A methionine on one helix of the target, a bacterial PhnB-like domain-containing protein, stands out at this site: side chains from two helices of the starting 74-residue minibinder gather around it. Nearby on the target lie an arginine, a glutamate and a stretch rich in glycine and proline.

Target sequence: MSNVRTCLWYDGNGHEAAAFYVSLIPGSDVTGEMGRTQSGAPLMVNFHLAGVPYQALNGGPTFTASPAASITVTTEDQDETDRLWAALTSDGGAESRCAWCVDRFGISWQIVPKDLPRYVGGPDPEGARRATEAMMGMTKIDIAALRAAYEG

Starting binder: SKAFKKELGKLNPNKAVSKEEFLDLVSEFPAGVRQEAKEAGEDGPEHEEEIQQEIGESILVLEAVYFYINKKNQ

Folding the sequences together gives this model.
């Protein structure tokens, strides 16, 4: 067991959040629960996202998550990008800008297709500038649109 | 990188930045990264993916800073 893990504070639905996240990210699982809240939900849920250890703490309404901490996922293609984005932004989640979104539990995410650097960081400086400008106008990243902007 | 620190240093956290000002400011950044790679002897085709990755990740950070600064100074 790693001696370092990230703890995320939730009002009372952290066990729902953990189950949701592990259902979305391959190689993820809930690894344990500890304690009980007054409602009978687990006080703390241990889980891994693609091997990275986390805890969800049902600490109550004292703290609210913010974009100051985010979970970044590098996606393989647009289909994975679309799938994660739709799931995270549904049911009370929200889009933000340039790959950022917030899930219904208030946790911030960055969903970044692996090919984004091919266009924003590509060797044609005018193409890269056009791709960067296109990205500034996006919420969910559309890799085909970045490619089209790059190619001109 | 040195290019990243240079571009980040041009942003004033107390002053809103227009979209065009930001694009002009970051348009020099990829060339700076590529020049650093050339000086280190790391600019061959076998390094192109790493260079693109560095540029892309850095531009994402600079855009996040840009949006934060503009929201803060509304």
């Amino acid at each position: 067991m790693s001696n370092v893990r990230t703890c995320l504070w939730y009002d009372g639905n952290g066990h729902e959040a953990a189950a949701f996240y592990v259902s979305l990210i391959p190689g993820s699982d809930v690894t344990g629960e500890m304690g009980r809240t007054q409602s009978g939900a687990p006080l703390m849920v241990n889980f891994h996202l693609a091997g990275v250890p986390y805890q969800a703490l049902n600490g109550g309404p004292t703290f609210t998550a913010s974009p100051a901490a985010s979970i970044t996922v590098t996606t393989e293609d647009q289909d994975e990008t679309d799938r994660l984005w739709a799931a995270l932004t549904s049911d009370g989640g929200a889009e933000s800008r340039c790959a950022w979104c917030v899930d219904r539990f208030g946790i911030s995410w960055q969903i970044v297709p692996k090919d984004l650097p091919r266009y924003v960081g590509g060797p044609d400086p005018e193409g890269a500038r056009r791709a960067t400008e296109a990205m500034m106008g996006m919420t969910k990243i559309d890799i085909a649109a970045l490619r089209a902007a790059y190619e001109g | 990188s040195k290019a990243f620190k240079k571009e980040l240093g041009k942003l004033n956290p107390n002053k809103a930045v227009s979209k065009e000002e930001f694009l002009d400011l970051v348009s020099e950044f990829p060339a700076g990264v590529r020049q650093e790679a050339k000086e280190a002897g790391e600019d061959g085709p076998e390094h192109e993916e790493e260079i693109q990755q560095e540029i892309g990740e850095s531009i994402l950070v600079l855009e996040a800073v840009y949006f934060y600064i503009n929201k803060k100074n509304q």

All structures here are predicted, and every verdict on binding is computed from them rather than measured. The methionine is the target's Met136. Substitutions are always made in the binder's current lead, at first the starting design, and residues numbered above 74 belong to the target.

## Trial 1

What happens with S27N in helix 2 and E63K in helix 3?

Result: Predicted binding is greatly reduced. Ser27 grazes the target's Arg129 and Glu63 rests against Met136, but the variant cannot be placed reliably on the target. The charge reversal at position 63 may matter, though the two effects cannot be separated.

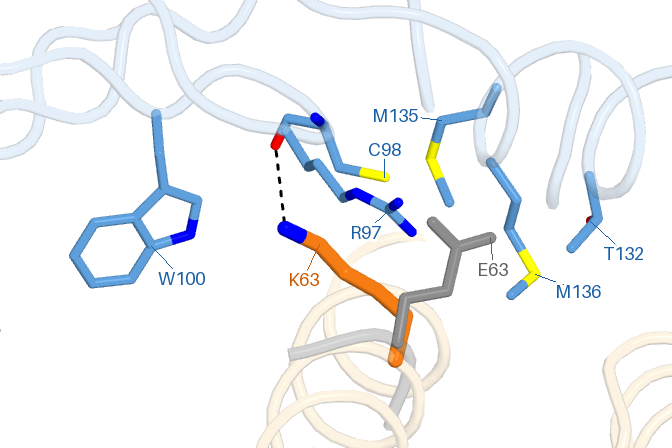
E63K near the target's Cys98, Met135 and Met136, with the old side chain gray, the new one orange and target residues blue. Only one of the repeated predictions is pictured each time, with dashes for its possible hydrogen bonds; the text follows the consensus of the predictions, so the two can differ.

## Trial 2

Does G56A, in helix 3, make a difference?

Result: Predicted binding is essentially unchanged. Gly56 skims the target's Leu116, Pro117, Val120 and Gly121. Alanine's methyl group settles against Pro117 while the binder's Leu60 loses Leu116, possibly an even trade. The starting design remains the current lead.

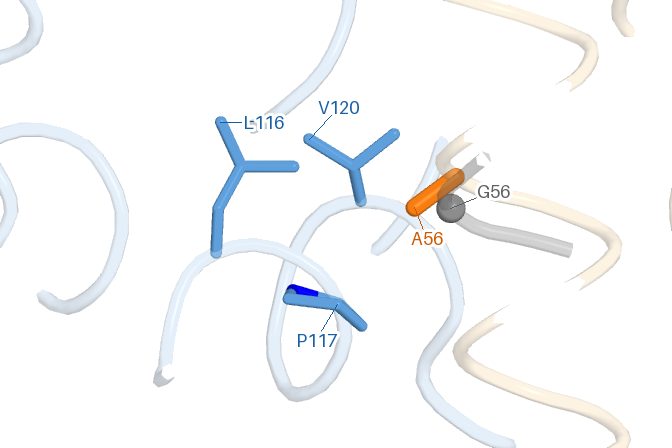
G56A beside the target's Leu116, Pro117 and Val120.

## Trial 3

How do Q52M and E63F, both in helix 3, fare?

Result: The calculation disfavors them. Met52 keeps glutamine's contact with the target's Gly121 but exchanges Pro117 for Arg118 and Gly122. Phe63 reaches Arg97 and Cys98 as well as Met136. Meanwhile the binder's Ile59 loses Val120 and Phe67 loses Cys98, so the new packing may come at its neighbors' expense.

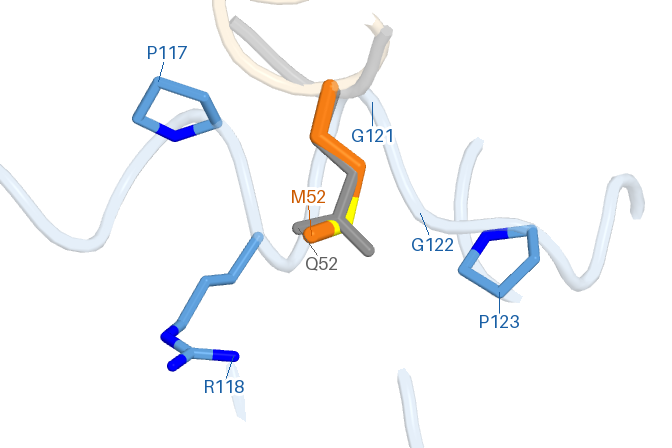
Q52M with the target's Pro117, Arg118, Gly121 and Gly122.

## Trial 4

What if E63F is paired with F22Y in helix 2?

Result: The pair is predicted to be harmful. Tyr22 lies against the target's Met136 as phenylalanine does. Phe63 again adds Arg97 and Cys98, and Ile59 and Phe67 lose the same contacts as before. The repetition suggests that a rigid ring fits poorly at position 63, although E63F is never tested alone.

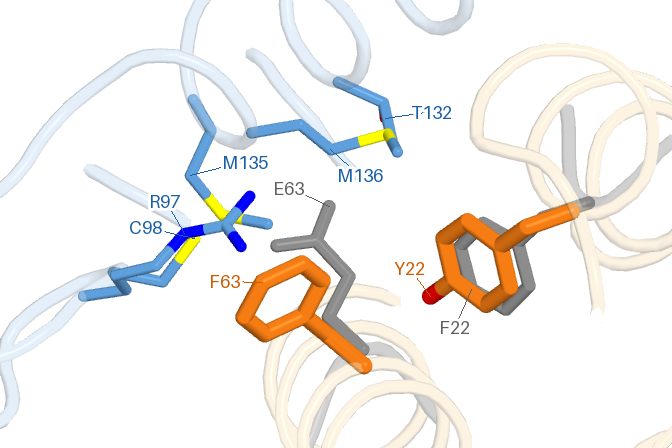
E63F and F22Y around the target's Arg97, Cys98 and Met136.

## Trial 5

What comes of combining K19G, in helix 2, with Q52M?

Result: Predicted binding is reduced. Lys19 forms a salt bridge with the target's Glu133 and leans on Met136, whereas glycine only brushes Met136. The binder's Glu63 and Tyr66 also lose Met136, Leu23 trades its backbone hydrogen bond to Arg129 for packing, and position 52 shifts from Pro117 to Gly122. Looser packing around Met136 is a plausible cause, but either substitution could contribute.

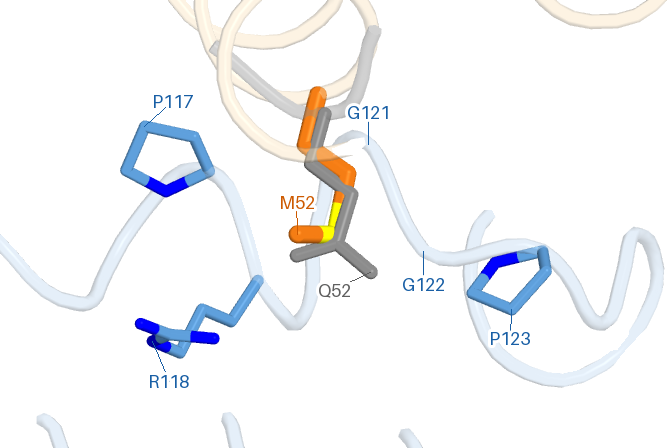
Q52M beside the target's Pro117, Gly121 and Gly122.

## Trial 6

How does helix 3 respond to I55T with L60S?

Result: This combination is strongly disfavored by the calculation. Ile55 normally covers the target's Gly121, and Leu60 sits among Val112, Leu116 and Met135. The variant has no dependable modelled placement, perhaps because small polar side chains cannot fill these nonpolar contacts.

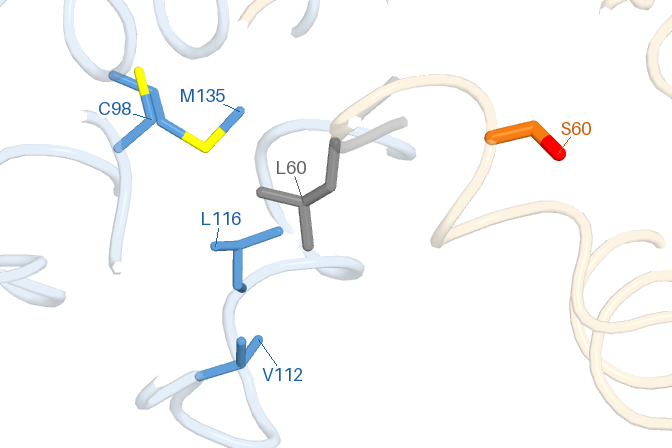
L60S, overlaid on the earlier design's pose, with the target's Val112, Leu116 and Met135.

## Trial 7

What does G56A do alongside E63M?

Result: Predicted binding is improved, and both substitutions enter the current lead. Where Glu63 meets only the target's Met136, Met63 also reaches Cys98, Thr132 and Met135. Ala56 again gains Pro117 as Leu60 loses Leu116. Since G56A alone changes little, E63M probably supplies the gain, its flexible nonpolar chain adapting to this sulfur-rich patch.

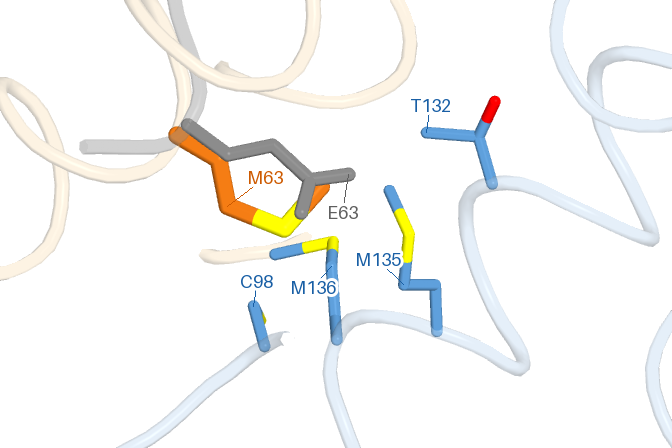
E63M among the target's Cys98, Thr132, Met135 and Met136.

## Trial 8

What is the effect of M63P at that same position?

Result: It is predicted to be very harmful. Proline retains the target's Cys98 and Met136 but gives up Thr132 and Met135. The binder's Lys19 loses Met136 and Phe67 loses Cys98, though Leu60 regains Leu116. Besides being shorter, proline lacks a backbone amide hydrogen and may distort helix 3.

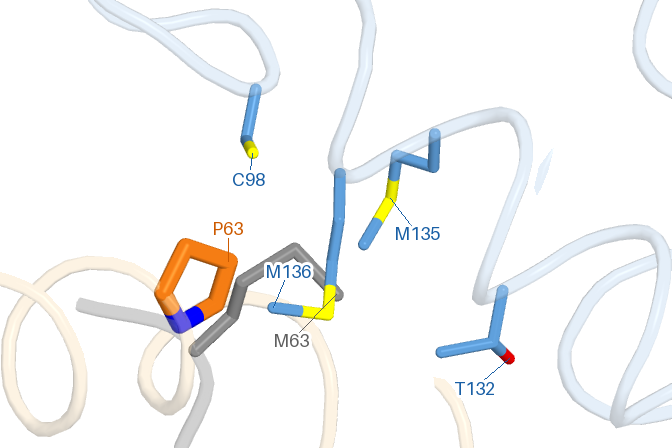
M63P with the target's Cys98, Thr132, Met135 and Met136.

## Trial 9

How do R34N in helix 2 and E48K in helix 3 compare with the current lead?

Result: They reduce predicted binding. Arg34 hydrogen bonds to the backbone of the target's Gly121 and lies against Pro123, which Glu48 just grazes. Neither replacement holds a steady contact, and the hydrogen bond that Ser27 makes to Arg129 in the current lead disappears. Asparagine may be too short to reach, but its effect is not isolated.

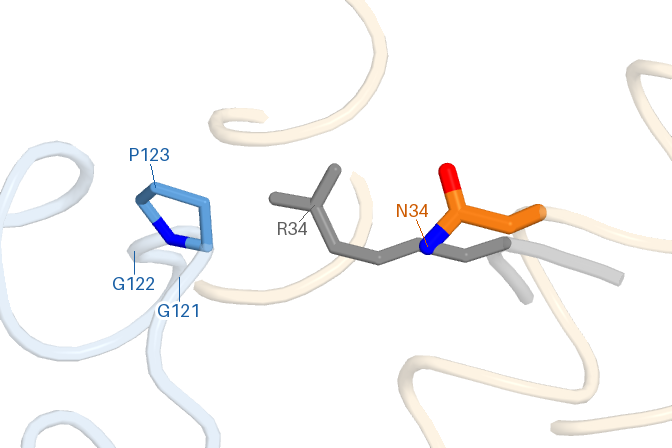
R34N near the target's Gly121, Gly122 and Pro123.

## Trial 10

What about S27N together with I55V?

Result: The pair is disfavored by the calculation. Asn27 preserves serine's hydrogen bond to the target's Arg129 and adds packing there, while Val55 meets Gly121 as isoleucine does. These contacts do not explain the decline.

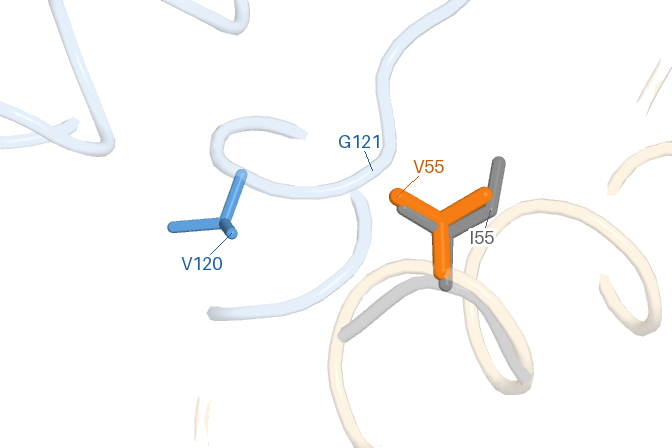
I55V beside the target's Val120 and Gly121.

## Trial 11

Does shortening an acid in helix 2, with E20D, matter?

Result: The substitution is predicted to be harmless. Glu20 forms a salt bridge with the target's Arg129, while aspartate has no stable partner on the target. Elsewhere, the binder's Ala64 picks up Trp100. This bridge appears dispensable, but with no clear gain the current lead keeps Glu20.

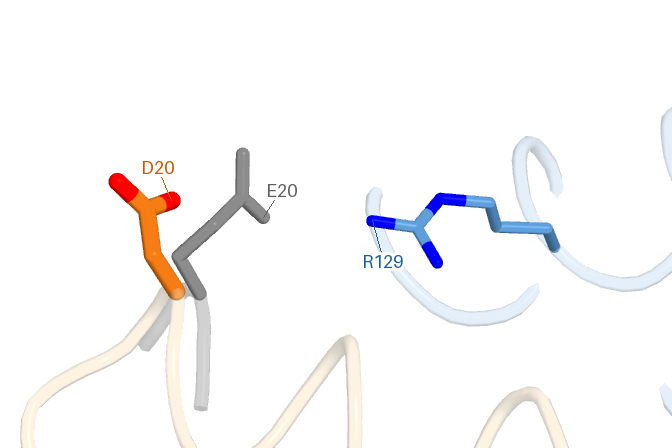
E20D and the target's Arg129.

## Trial 12

What does I55T do on its own?

Result: Predicted binding is reduced. Threonine still touches the target's Gly121, and the binder's Phe67 even gains Met136, so no lost contact accounts for it. Both threonine and valine are smaller than isoleucine, suggesting that nonpolar bulk matters here.

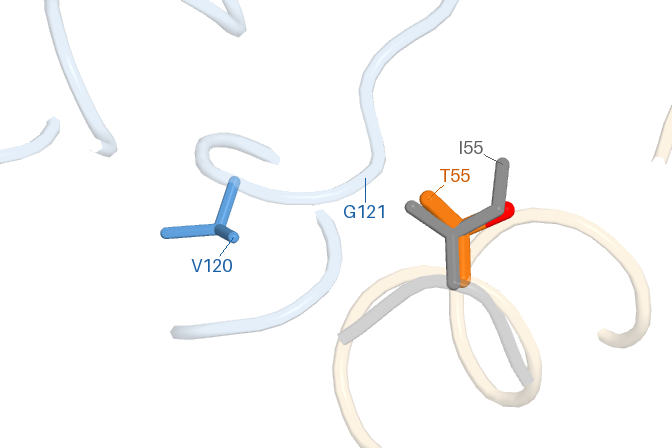
I55T next to the target's Val120 and Gly121.

## Trial 13

How does the design fare with S27D and V33I, both in helix 2?

Result: The calculation favors the pair, and both join the current lead. Asp27 replaces serine's hydrogen bond with a salt bridge and packing against the target's Arg129. Position 33 has no lasting target contact as either valine or isoleucine. Charge pairing is a reasonable explanation, but an effect of Ile33 within the binder cannot be excluded.

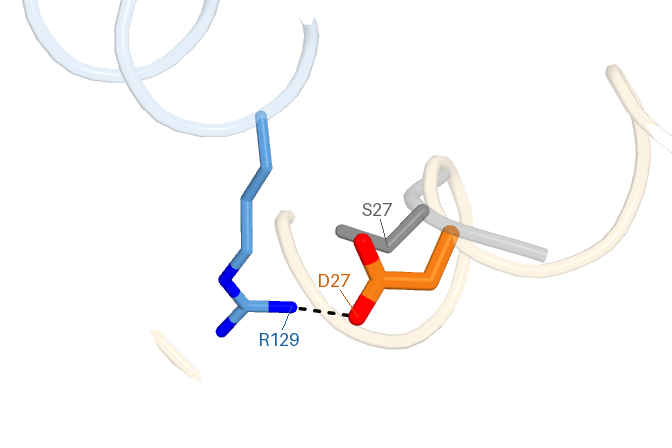
S27D and the target's Arg129.

## Trial 14

What follows from R34S in helix 2 with I59Y in helix 3?

Result: Predicted binding is sharply reduced. In the current lead, Arg34 engages the target's Gly121 and Pro123, and Ile59 rests on Val120. The variant's position on the target is too uncertain to read contacts from. Lost reach at position 34, crowding at 59, or both could be responsible.

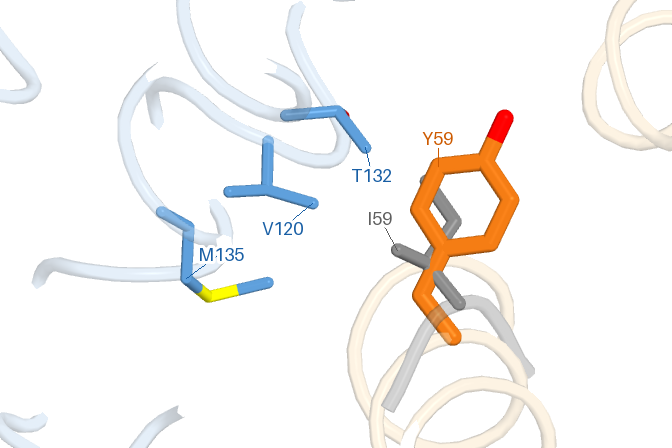
I59Y with the target's Val120, Thr132 and Met135.

## Trial 15

What do E48F and L60V change in helix 3?

Result: Together they are predicted to be very harmful. Phe48 loses glutamate's faint contact with the target's Pro123, and the binder's Arg34 also slips off Pro123, though Leu23 gains Thr132. Leu60 presses against Met135, whereas Val60 only skims it and Gln110. As in trial 6, shortening position 60 may be costly, but neither trial isolates it.

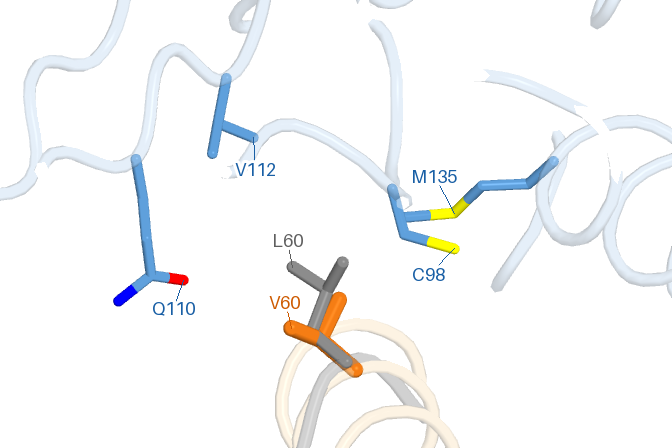
L60V near the target's Gln110, Val112 and Met135.

## Trial 16

How does R34H perform alone?

Result: The calculation strongly disfavors it. Histidine keeps neither arginine's hydrogen bond to the target's Gly121 backbone nor its contact with Pro123, and a new contact between the binder's Phe67 and Met136 does not compensate. Arginine's long reach and hydrogen-bonding tip seem important, consistent with the asparagine and serine variants.

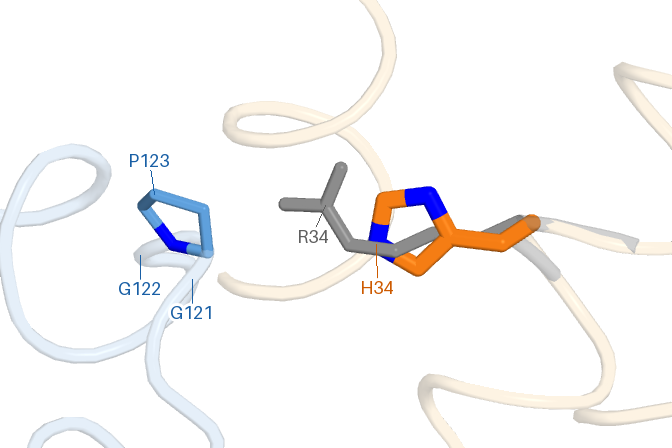
R34H beside the target's Gly121, Gly122 and Pro123.

## Trial 17

What happens when helix 2 carries P30R?

Result: The substitution is predicted to be helpful and is kept. Pro30 makes no steady contact, but Arg30 hydrogen bonds to the target's Val120 backbone and to Thr132, and lies against Ala128. The binder's Leu23 gains Thr132 while losing its backbone hydrogen bond to Arg129, Leu60 gains Val112, and Phe67 gains Met136. The new hydrogen bonds probably contribute, and removing proline may also steady the helix.

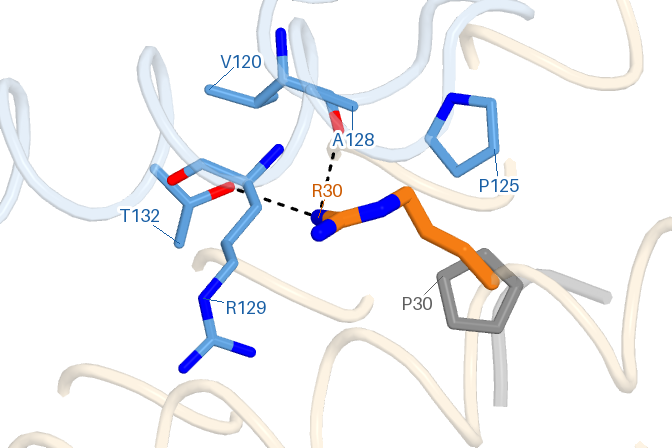
P30R among the target's Val120, Ala128 and Thr132.

## The resulting design

The best design comes from trial 17 and carries S27D, P30R, V33I, G56A and E63M. Its predicted binding is greatly improved over the start, and its interface is modelled with confidence.

Final binder: SKAFKKELGKLNPNKAVSKEEFLDLVDEFRAGIRQEAKEAGEDGPEHEEEIQQEIAESILVLMAVYFYINKKNQ

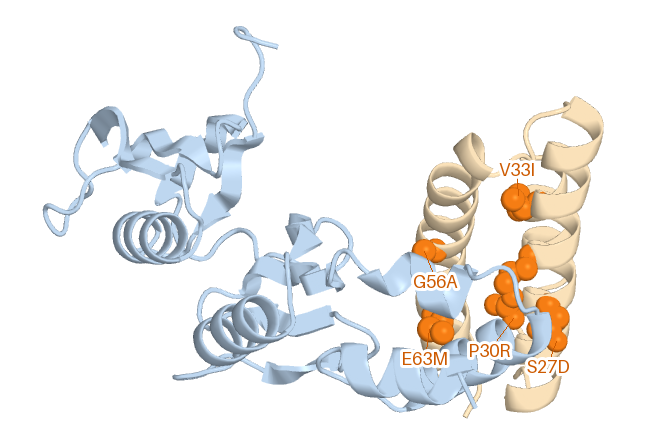
The whole final complex, with the target pale blue, the binder pale orange and side chains that differ from the start as orange spheres.

## What does this target want from a binder?

Along helix 2, the predictions favor long hydrogen-bond donors: Arg30 and Arg34 reach the target's backbone at Val120 and Gly121, and single substitutions support both. Complementary charges accompany them, with Glu20, Asp24 and Asp27 around the target's Arg129 and Lys19 beside Glu133, although the bridge from position 20 seems optional.

Along helix 3, they favor nonpolar side chains of fitting size: flexible Met63 against the target's Cys98, Met135 and Met136, Leu60 against Val112 and Met135, Ile59 on Val120 and Ile55 over Gly121. The binder's Phe22, Leu23, Tyr66 and Phe67 complete the packing around Met136.

The clearest things to avoid, by these predictions, are proline at position 63, threonine at 55 and a shorter replacement for Arg34. Paired substitutions also argue, less directly, against lysine or phenylalanine at 63, tyrosine at 59, glycine at 19 and small side chains at 60.